The helical face of the ribbon-helix-helix protein CopG domain-containing protein poses a problem of mixed chemistry. Exposed phenylalanines and leucines lie beside a run of aspartates, so a binder has to cover a greasy surface while accommodating charges that are costly to take out of water. The binder here is a 116-residue nanobody. All structures and changes in binding described below are predictions, and none has been measured.

Target sequence: MDATIETISKTLGIKKSELIENGMQAYLKNEKRRLNSEIIDIFSKYDVDSLEEFDEKINKRKLGETETFDDFTRLDHLLDRRDKIDSLLREI

Starting nanobody: EVQLVESGGGLVQPGRSLTLSCAASGFSVSDAVMGWYRQAPGKQRELVAAIGFKLILYADSVKGRFTISRDNAKNSIYLQMNSLRPEDTALYYCAAVPVSTGLKYWGQGTQVTVSS

Backbone model:
């Protein structure tokens, strides 16, 4: 880890502290991007454009209740993780 | 060890109310998506209600009559069932999907019978 940071710092002329800060921010932003892509995939499955539409549509569906619970669970976990990442991004 | 224990089932007259409880151990209900399912004789198990961190879901057949809630202090969830009908008669199961495992766990079930 430190050897890799040192090499990048010297090669690119970037302070180690700057590299660490930008690296953490880039990681969190990339993770948020991946989460948003998964959320959009679920929205596309239900042909909705928003959480409000998803909530309305899933609450009116009778079919596929096992699959619906799995999708509900996955979406809820994704939203929670995204909020945690947003909180971390505000601190750095 | 993850365990879910349902209670509060019984025999009630139509139009009455009943509260089901599901006590969890082995994980915190505040770290899981939780739900209630029911299965009537000869029918497939169906989702009744679910509660997550951001979302709450109700089956169309119970919307407006049933309320799911979470009590983190007692590590439990509840299903408040109002205006009960004979068609609500079923074995009611608690289910959980903790974020830590991503696996679905089931309780043993509690019987609700709505009859004159």

Residues are numbered sequentially along each chain, not by an antibody scheme. At the start, binder V33, Y37, L47, A50, V97 and K104 gather around target F69, while CDR2 stretches across target F72 toward D76, D80 and D83. Each round makes one edit to the current lead, which is initially this starting design.

## Round 1: position 55

The edit is L to T at position 55 in CDR2. The leucine rests against target L51, F72 and L75, with a backbone hydrogen bond to D76. The variant ranks worse, and the leucine stays. No reliable bound arrangement emerges for threonine, so it is only an inference that the shorter side chain fails to reach this patch.

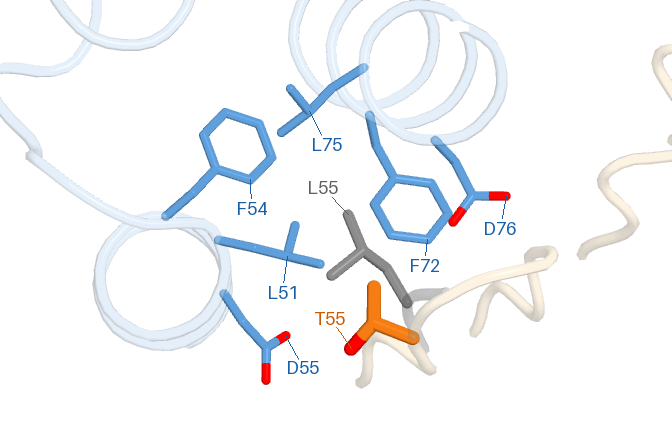
L to T at position 55 is shown near target L51, F72, L75 and D76, with the old side chain gray, the new one orange and target residues blue. Only one of the repeated predictions is pictured each time, with dashes for its possible hydrogen bonds; the discussion ignores those that don't recur across predictions.

## Round 2: position 104

In CDR3, K to Y at position 104 replaces a lysine that touches target F69 and forms a salt bridge with D70. The edit is predicted to be tolerated, with no gain, and is not kept. Tyrosine still meets F69 and hydrogen bonds to D70, apparently trading one polar contact for another of similar worth.

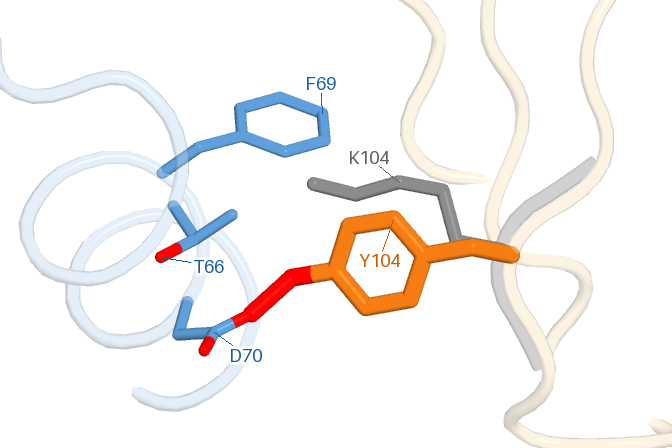
K to Y at position 104 is shown with target T66, F69 and D70.

## Round 3: position 55

L to P at position 55 removes the leucine lying against target L51, F72 and L75. This design scores below the current lead and is dropped. It cannot be placed on the target with any certainty. Proline curls back onto its own backbone, so it probably lacks leucine's reach and may also distort the loop.

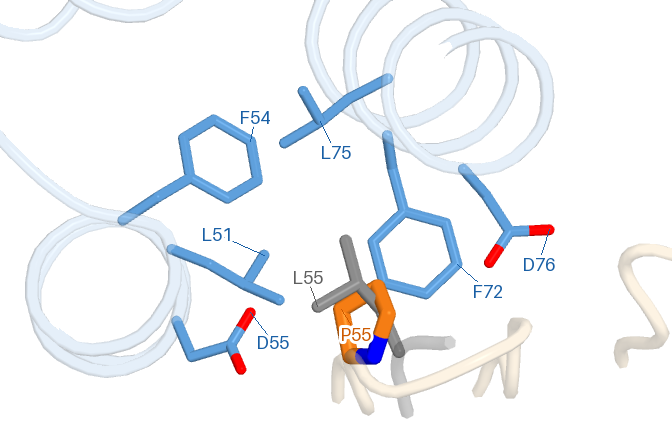
L to P at position 55 appears beside target L51, F72, L75 and D76.

## Round 4: position 99

V to T at position 99 alters a CDR3 valine that leans on target H77. The two designs rank about equally, and valine remains. Threonine only grazes H77, while binder V33 picks up a contact with that histidine. The swap preserves size and seems to give up little of value.

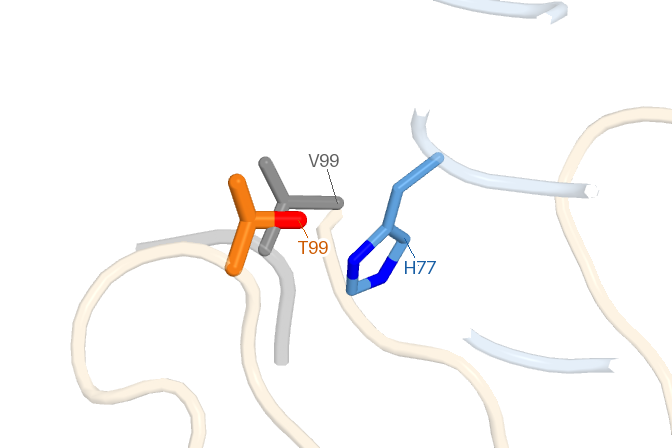
V to T at position 99 is drawn next to target H77.

## Round 5: position 53

F to S at position 53 takes out a CDR2 ring that lies across target D76, H77 and D80. The variant scores above the starting design and becomes the current lead. Serine retains this position's backbone hydrogen bond to D76 and its contact with D80, although binder Y37 loses touch with target F69. A plausible reading is that phenylalanine shields the carboxylates from water without offering them a polar partner.

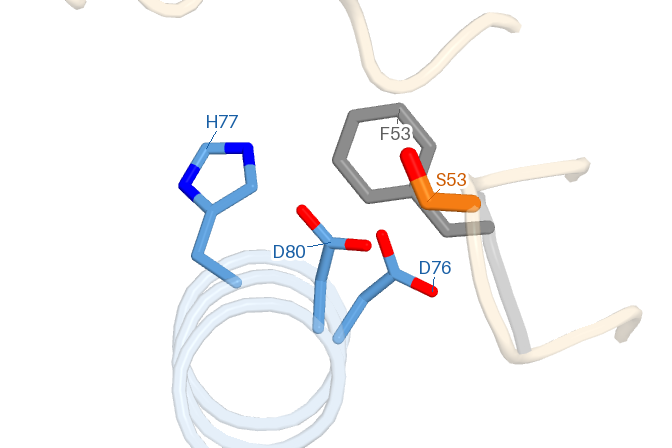
F to S at position 53 is shown against target D76, H77 and D80.

## Round 6: position 56

I to T at position 56 changes a CDR2 residue that only brushes target F72. The ranking is essentially unchanged, so isoleucine is retained. Threonine is just as peripheral, skimming target D55, N59 and F72. Neighboring binder L55 exchanges target L75 and D76 for F54 and D55, with no evident net benefit.

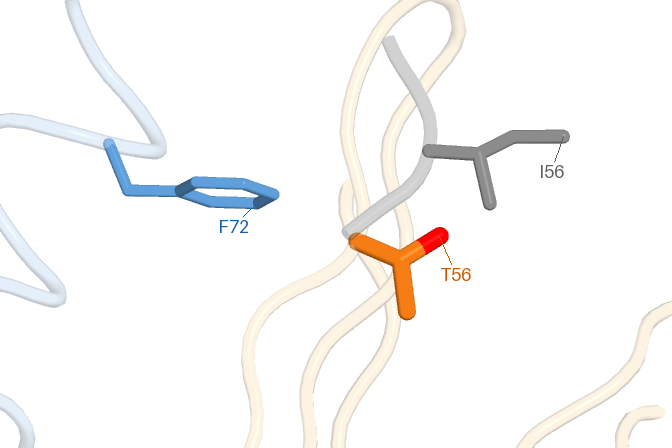
I to T at position 56 appears with target F72.

## Round 7: position 54

K to A at position 54 shortens a CDR2 lysine that runs along target L79 and D80 to a salt bridge with D83. The edit is predicted to be damaging and is discarded. Alanine keeps only the backbone hydrogen bond to target D76, which suggests that the lysine's side-chain contacts contribute in their own right.

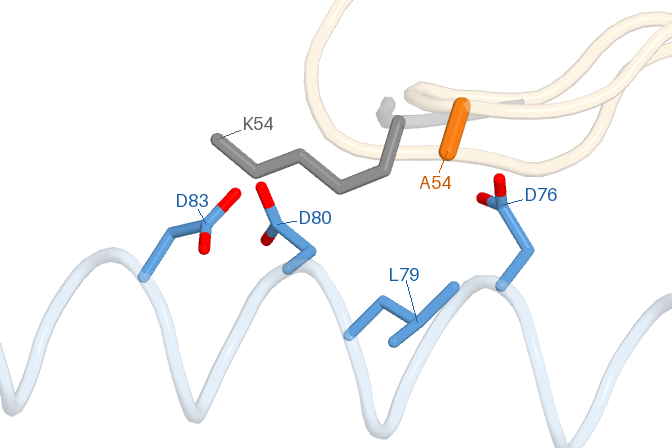
K to A at position 54 is shown with target D76, L79, D80 and D83.

## Round 8: position 55

L to V at position 55 trims the leucine that contacts target L51, F72, L75 and D76. The result is inferior by the score, and the current lead stands. Valine holds on to L51, F72 and the backbone hydrogen bond, but no longer fits closely against L75 or D76. As with threonine, the likely shortfall is length, for which hydrophobic character alone does not compensate.

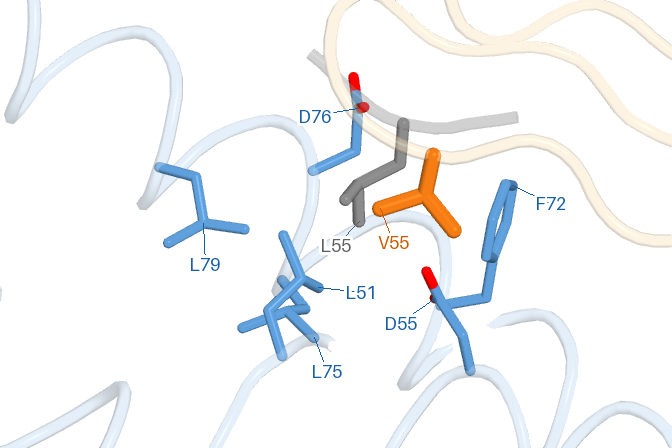
L to V at position 55 is drawn among target L51, F72, L75 and D76.

## Round 9: position 57

L to K at position 57 puts a charge where a CDR2 leucine nestles among target I58, L63 and F72. The variant is predicted to bind more weakly and is set aside. Lysine still touches F72 and hydrogen bonds to target N59 and the backbone of I58. These bonds apparently do not repay the lost nonpolar contact with I58 and L63.

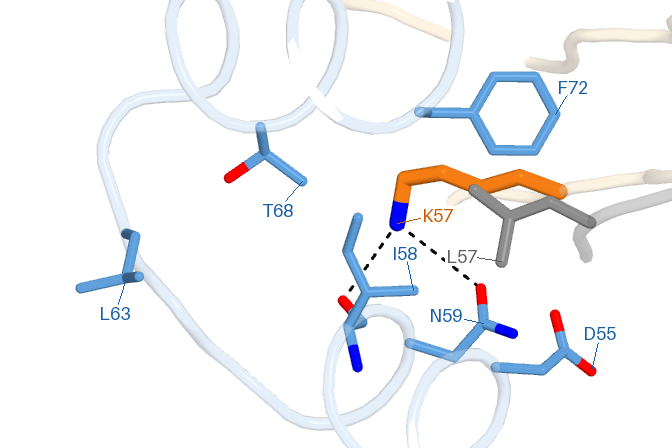
L to K at position 57 is shown near target I58, N59, L63 and F72.

## Round 10: position 55

L to N at position 55 brings an amide to the spot where leucine meets target L51, F72, L75 and D76. It scores level with the current lead and is not adopted. Asparagine keeps L51 and F72 and hydrogen bonds to target D55, while the backbone bond to D76 is lost. Its leucine-like outline and new polar partner may explain why it fares better than threonine, proline or valine.

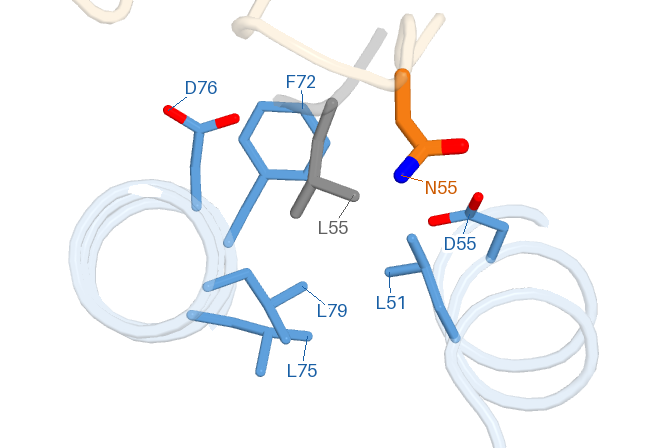
L to N at position 55 appears with target L51, D55, F72 and D76.

## Round 11: position 52

G to H at position 52 adds a ring to a CDR2 glycine that makes only glancing contact with target D76. The design ranks far worse, and glycine stays. No dependable complex is predicted, leaving the cause uncertain. There may be no room for histidine, or the loop may need a backbone shape that glycine adopts more easily.

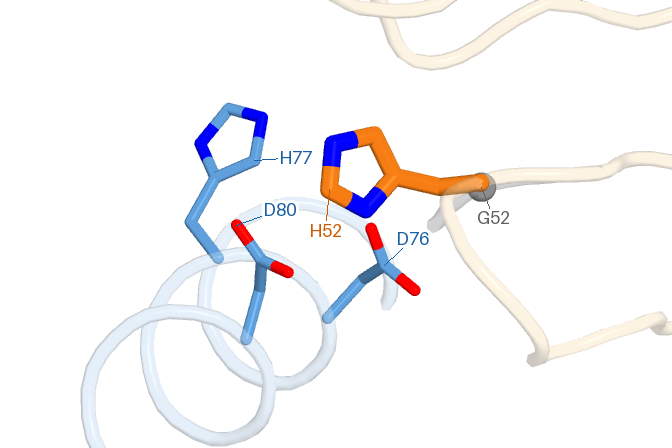
G to H at position 52 is laid onto the earlier design's pose, beside target D76, H77 and D80.

## Round 12: position 53

S to K at position 53 lengthens the serine that touches target D80 and has a backbone hydrogen bond to D76. The edit is predicted to be advantageous and enters the current lead. Lysine preserves both contacts and adds a salt bridge to D80, which probably outweighs its closeness to the positive charge of target K84. Elsewhere, binder V99 loses its contact with target H77.

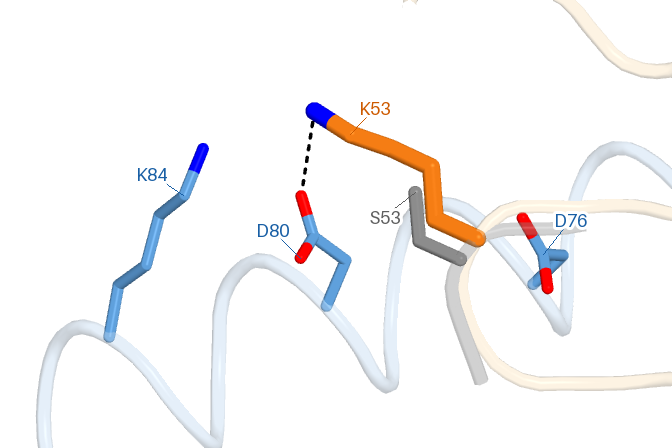
S to K at position 53 is shown with target D76, D80 and K84.

## Round 13: position 54

K to D at position 54 reverses the charge of a lysine that now pairs with target D80 and D83 and lies against L79. The variant scores below the current lead and is not carried forward. Aspartate loses those contacts and the backbone hydrogen bond to target D76, and sits near the like charge of D83. Repulsion and lost contact are the likely costs, even though binder K53 takes up a salt bridge to D83.

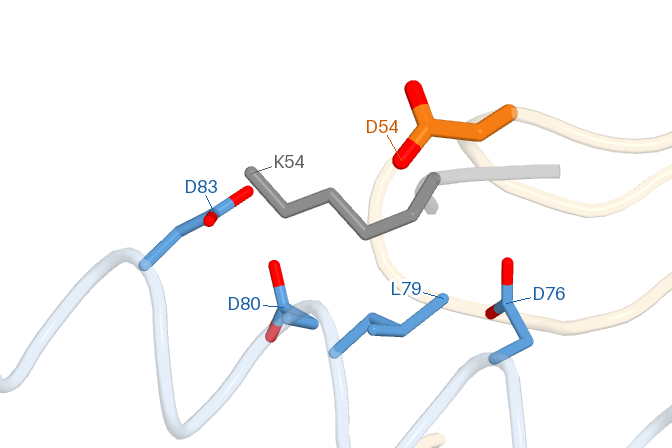
K to D at position 54 is drawn beside target D76, L79, D80 and D83.

## Round 14: position 99

V to R at position 99 replaces a valine that no longer has a consistent partner on the target. This design is predicted to bind more tightly and takes over as the current lead. Arginine reaches target H77 and D80 and forms a salt bridge with D76, so length and positive charge seem to supply what threonine does not. CDR2 also adjusts: binder K53 gains a salt bridge to target D83, binder L55 adds target F54 and D55, and binder K54 lets go of target D76 and L79.

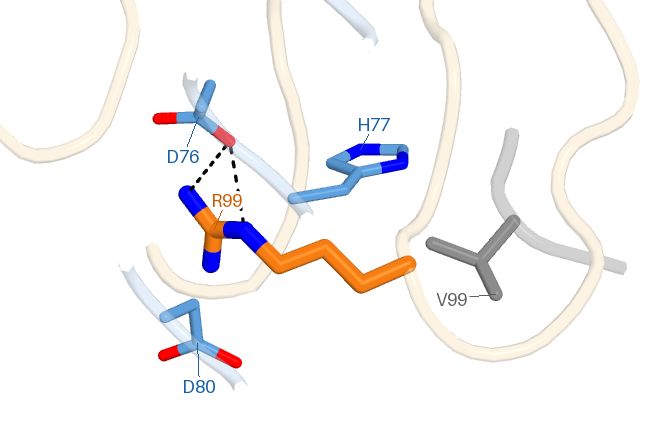
V to R at position 99 appears with target D76, H77 and D80.

## Round 15: position 54

K to Y at position 54 exchanges a lysine that at this stage touches target L51 and forms a salt bridge with D83. The variant is superior by the score and becomes the current lead. Tyrosine lies along target D76, L79 and D80, hydrogen bonding to D83 and to the backbone of L79 and D80. This broader fit to the helix appears to outweigh the salt bridges to D83 lost from both binder positions 53 and 54.

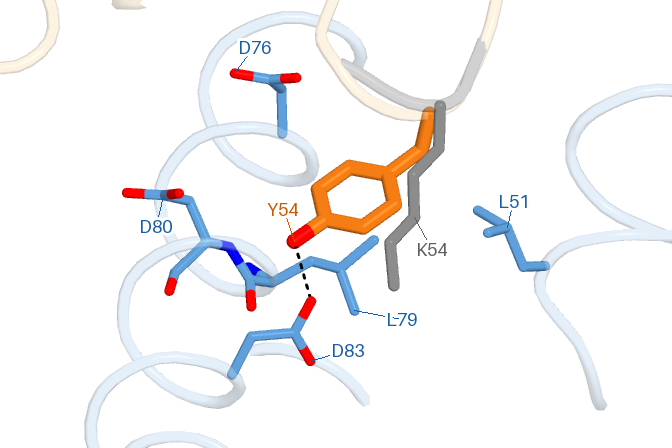
K to Y at position 54 is shown among target L51, D76, L79, D80 and D83.

## Round 16: position 54

Y to I at position 54 removes the ring and hydroxyl that engage target D76, L79, D80 and D83. The design scores far below the current lead, so tyrosine is kept. Isoleucine still contacts D76, L79 and D80 and makes a backbone hydrogen bond to D76, but tyrosine's hydrogen bonds vanish and the nanobody shifts on the target. Together with alanine and aspartate, this points to a need for a long side chain that can donate a hydrogen bond to D83.

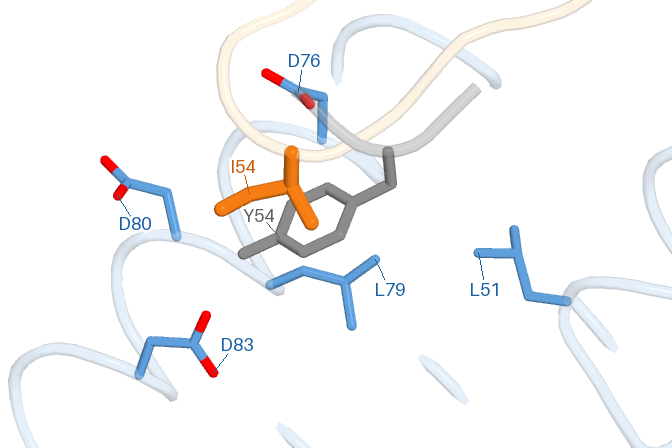
Y to I at position 54 is drawn with target D76, L79, D80 and D83.

## Round 17: position 55

L to I at position 55 moves the branch point of a side chain that now sits against target L51, F54, D55 and F72. The edit is predicted to be neutral, and leucine remains. Isoleucine touches the same residues. Since it branches near the backbone as valine and threonine do, their poorer showing more likely reflects short reach than branching, though they are tested in earlier designs.

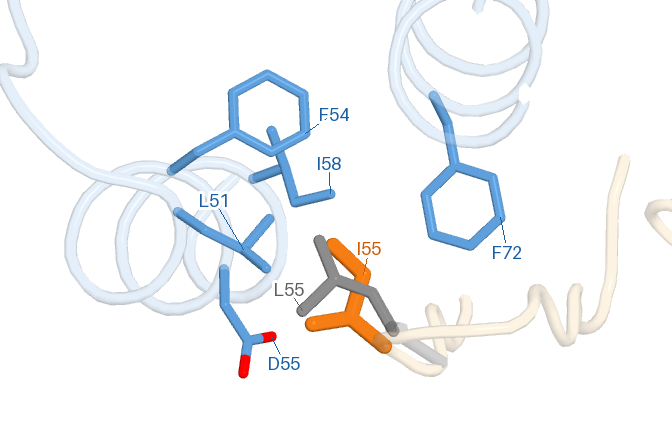
L to I at position 55 appears near target L51, F54, D55 and F72.

## Round 18: position 50

A to E at position 50 changes a CDR2 alanine tucked against target F69 and F72. The edit is predicted to be severely damaging and is rejected. Glutamate keeps F72 and hydrogen bonds to target T73, but it loses F69, as do binder V33 and V97. The backbone hydrogen bond between binder Y58 and target N59 also disappears. A larger, charged group probably disrupts the nonpolar cluster around the two rings.

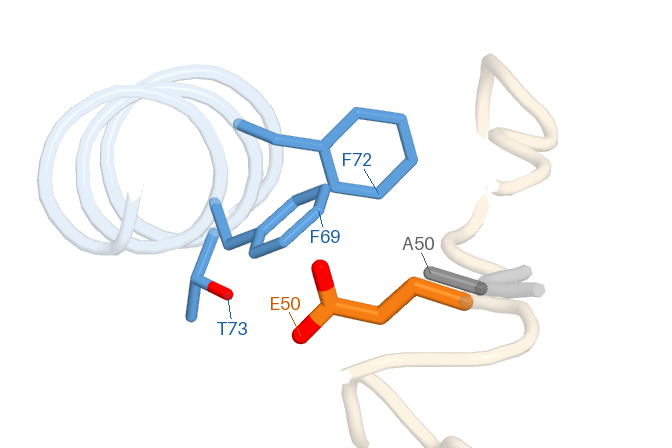
A to E at position 50 is shown with target F69, F72 and T73.

## Round 19: position 50

A to Y at position 50 substitutes an aromatic ring for the same alanine beside target F69 and F72. The variant ranks worse, and alanine stays. Tyrosine touches both phenylalanines, so the contacts alone do not explain the decline. Crowding in a space suited to a methyl group would fit both this result and that for glutamate.

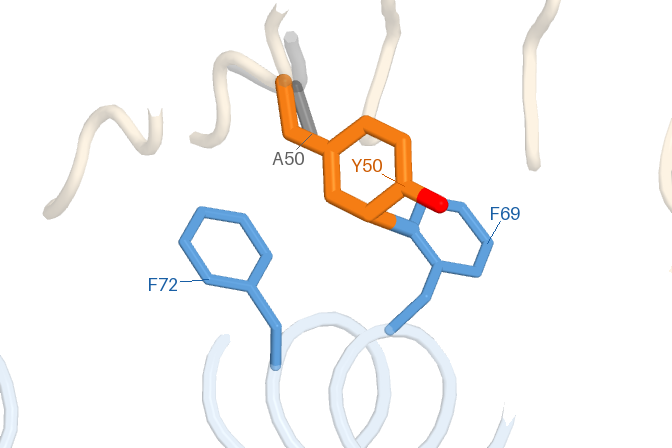
A to Y at position 50 is drawn against target F69 and F72.

## The resulting design

The best design overall comes from round 15. Relative to the start it carries F to K at position 53 (by way of serine), K to Y at position 54 and V to R at position 99. It ranks far better than the starting nanobody, and its interface is predicted with confidence.

Final sequence: EVQLVESGGGLVQPGRSLTLSCAASGFSVSDAVMGWYRQAPGKQRELVAAIGKYLILYADSVKGRFTISRDNAKNSIYLQMNSLRPEDTALYYCAAVPRSTGLKYWGQGTQVTVSS

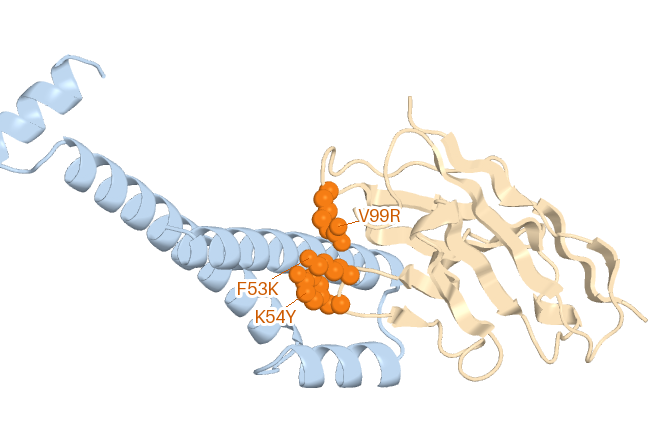
The whole final complex is shown with the target pale blue, the binder pale orange and the side chains that differ from the start as orange spheres.

## What the predictions favor

Over the target's hydrophobic patch, the predictions favor closely fitting, mostly nonpolar side chains. Binder V33, L47, A50 and V97 surround target F69, and binder L55 and L57 help cover target F72. Position 50 does best with alanine and position 57 with leucine. Position 55 appears to need leucine's reach, which isoleucine or asparagine can also supply. The single alternatives tried at positions 56 and 104 make little difference.

The predicted gains all lie opposite target D76, D80 and D83. There the favored binder has long, positive side chains at positions 53 and 99, and a tyrosine at position 54 that combines a broad contact surface with hydrogen bonding. The predictions argue against phenylalanine at binder position 53, a small, acidic or purely aliphatic residue at 54, a short side chain or proline at 55, lysine at 57, and added bulk at 50 or 52.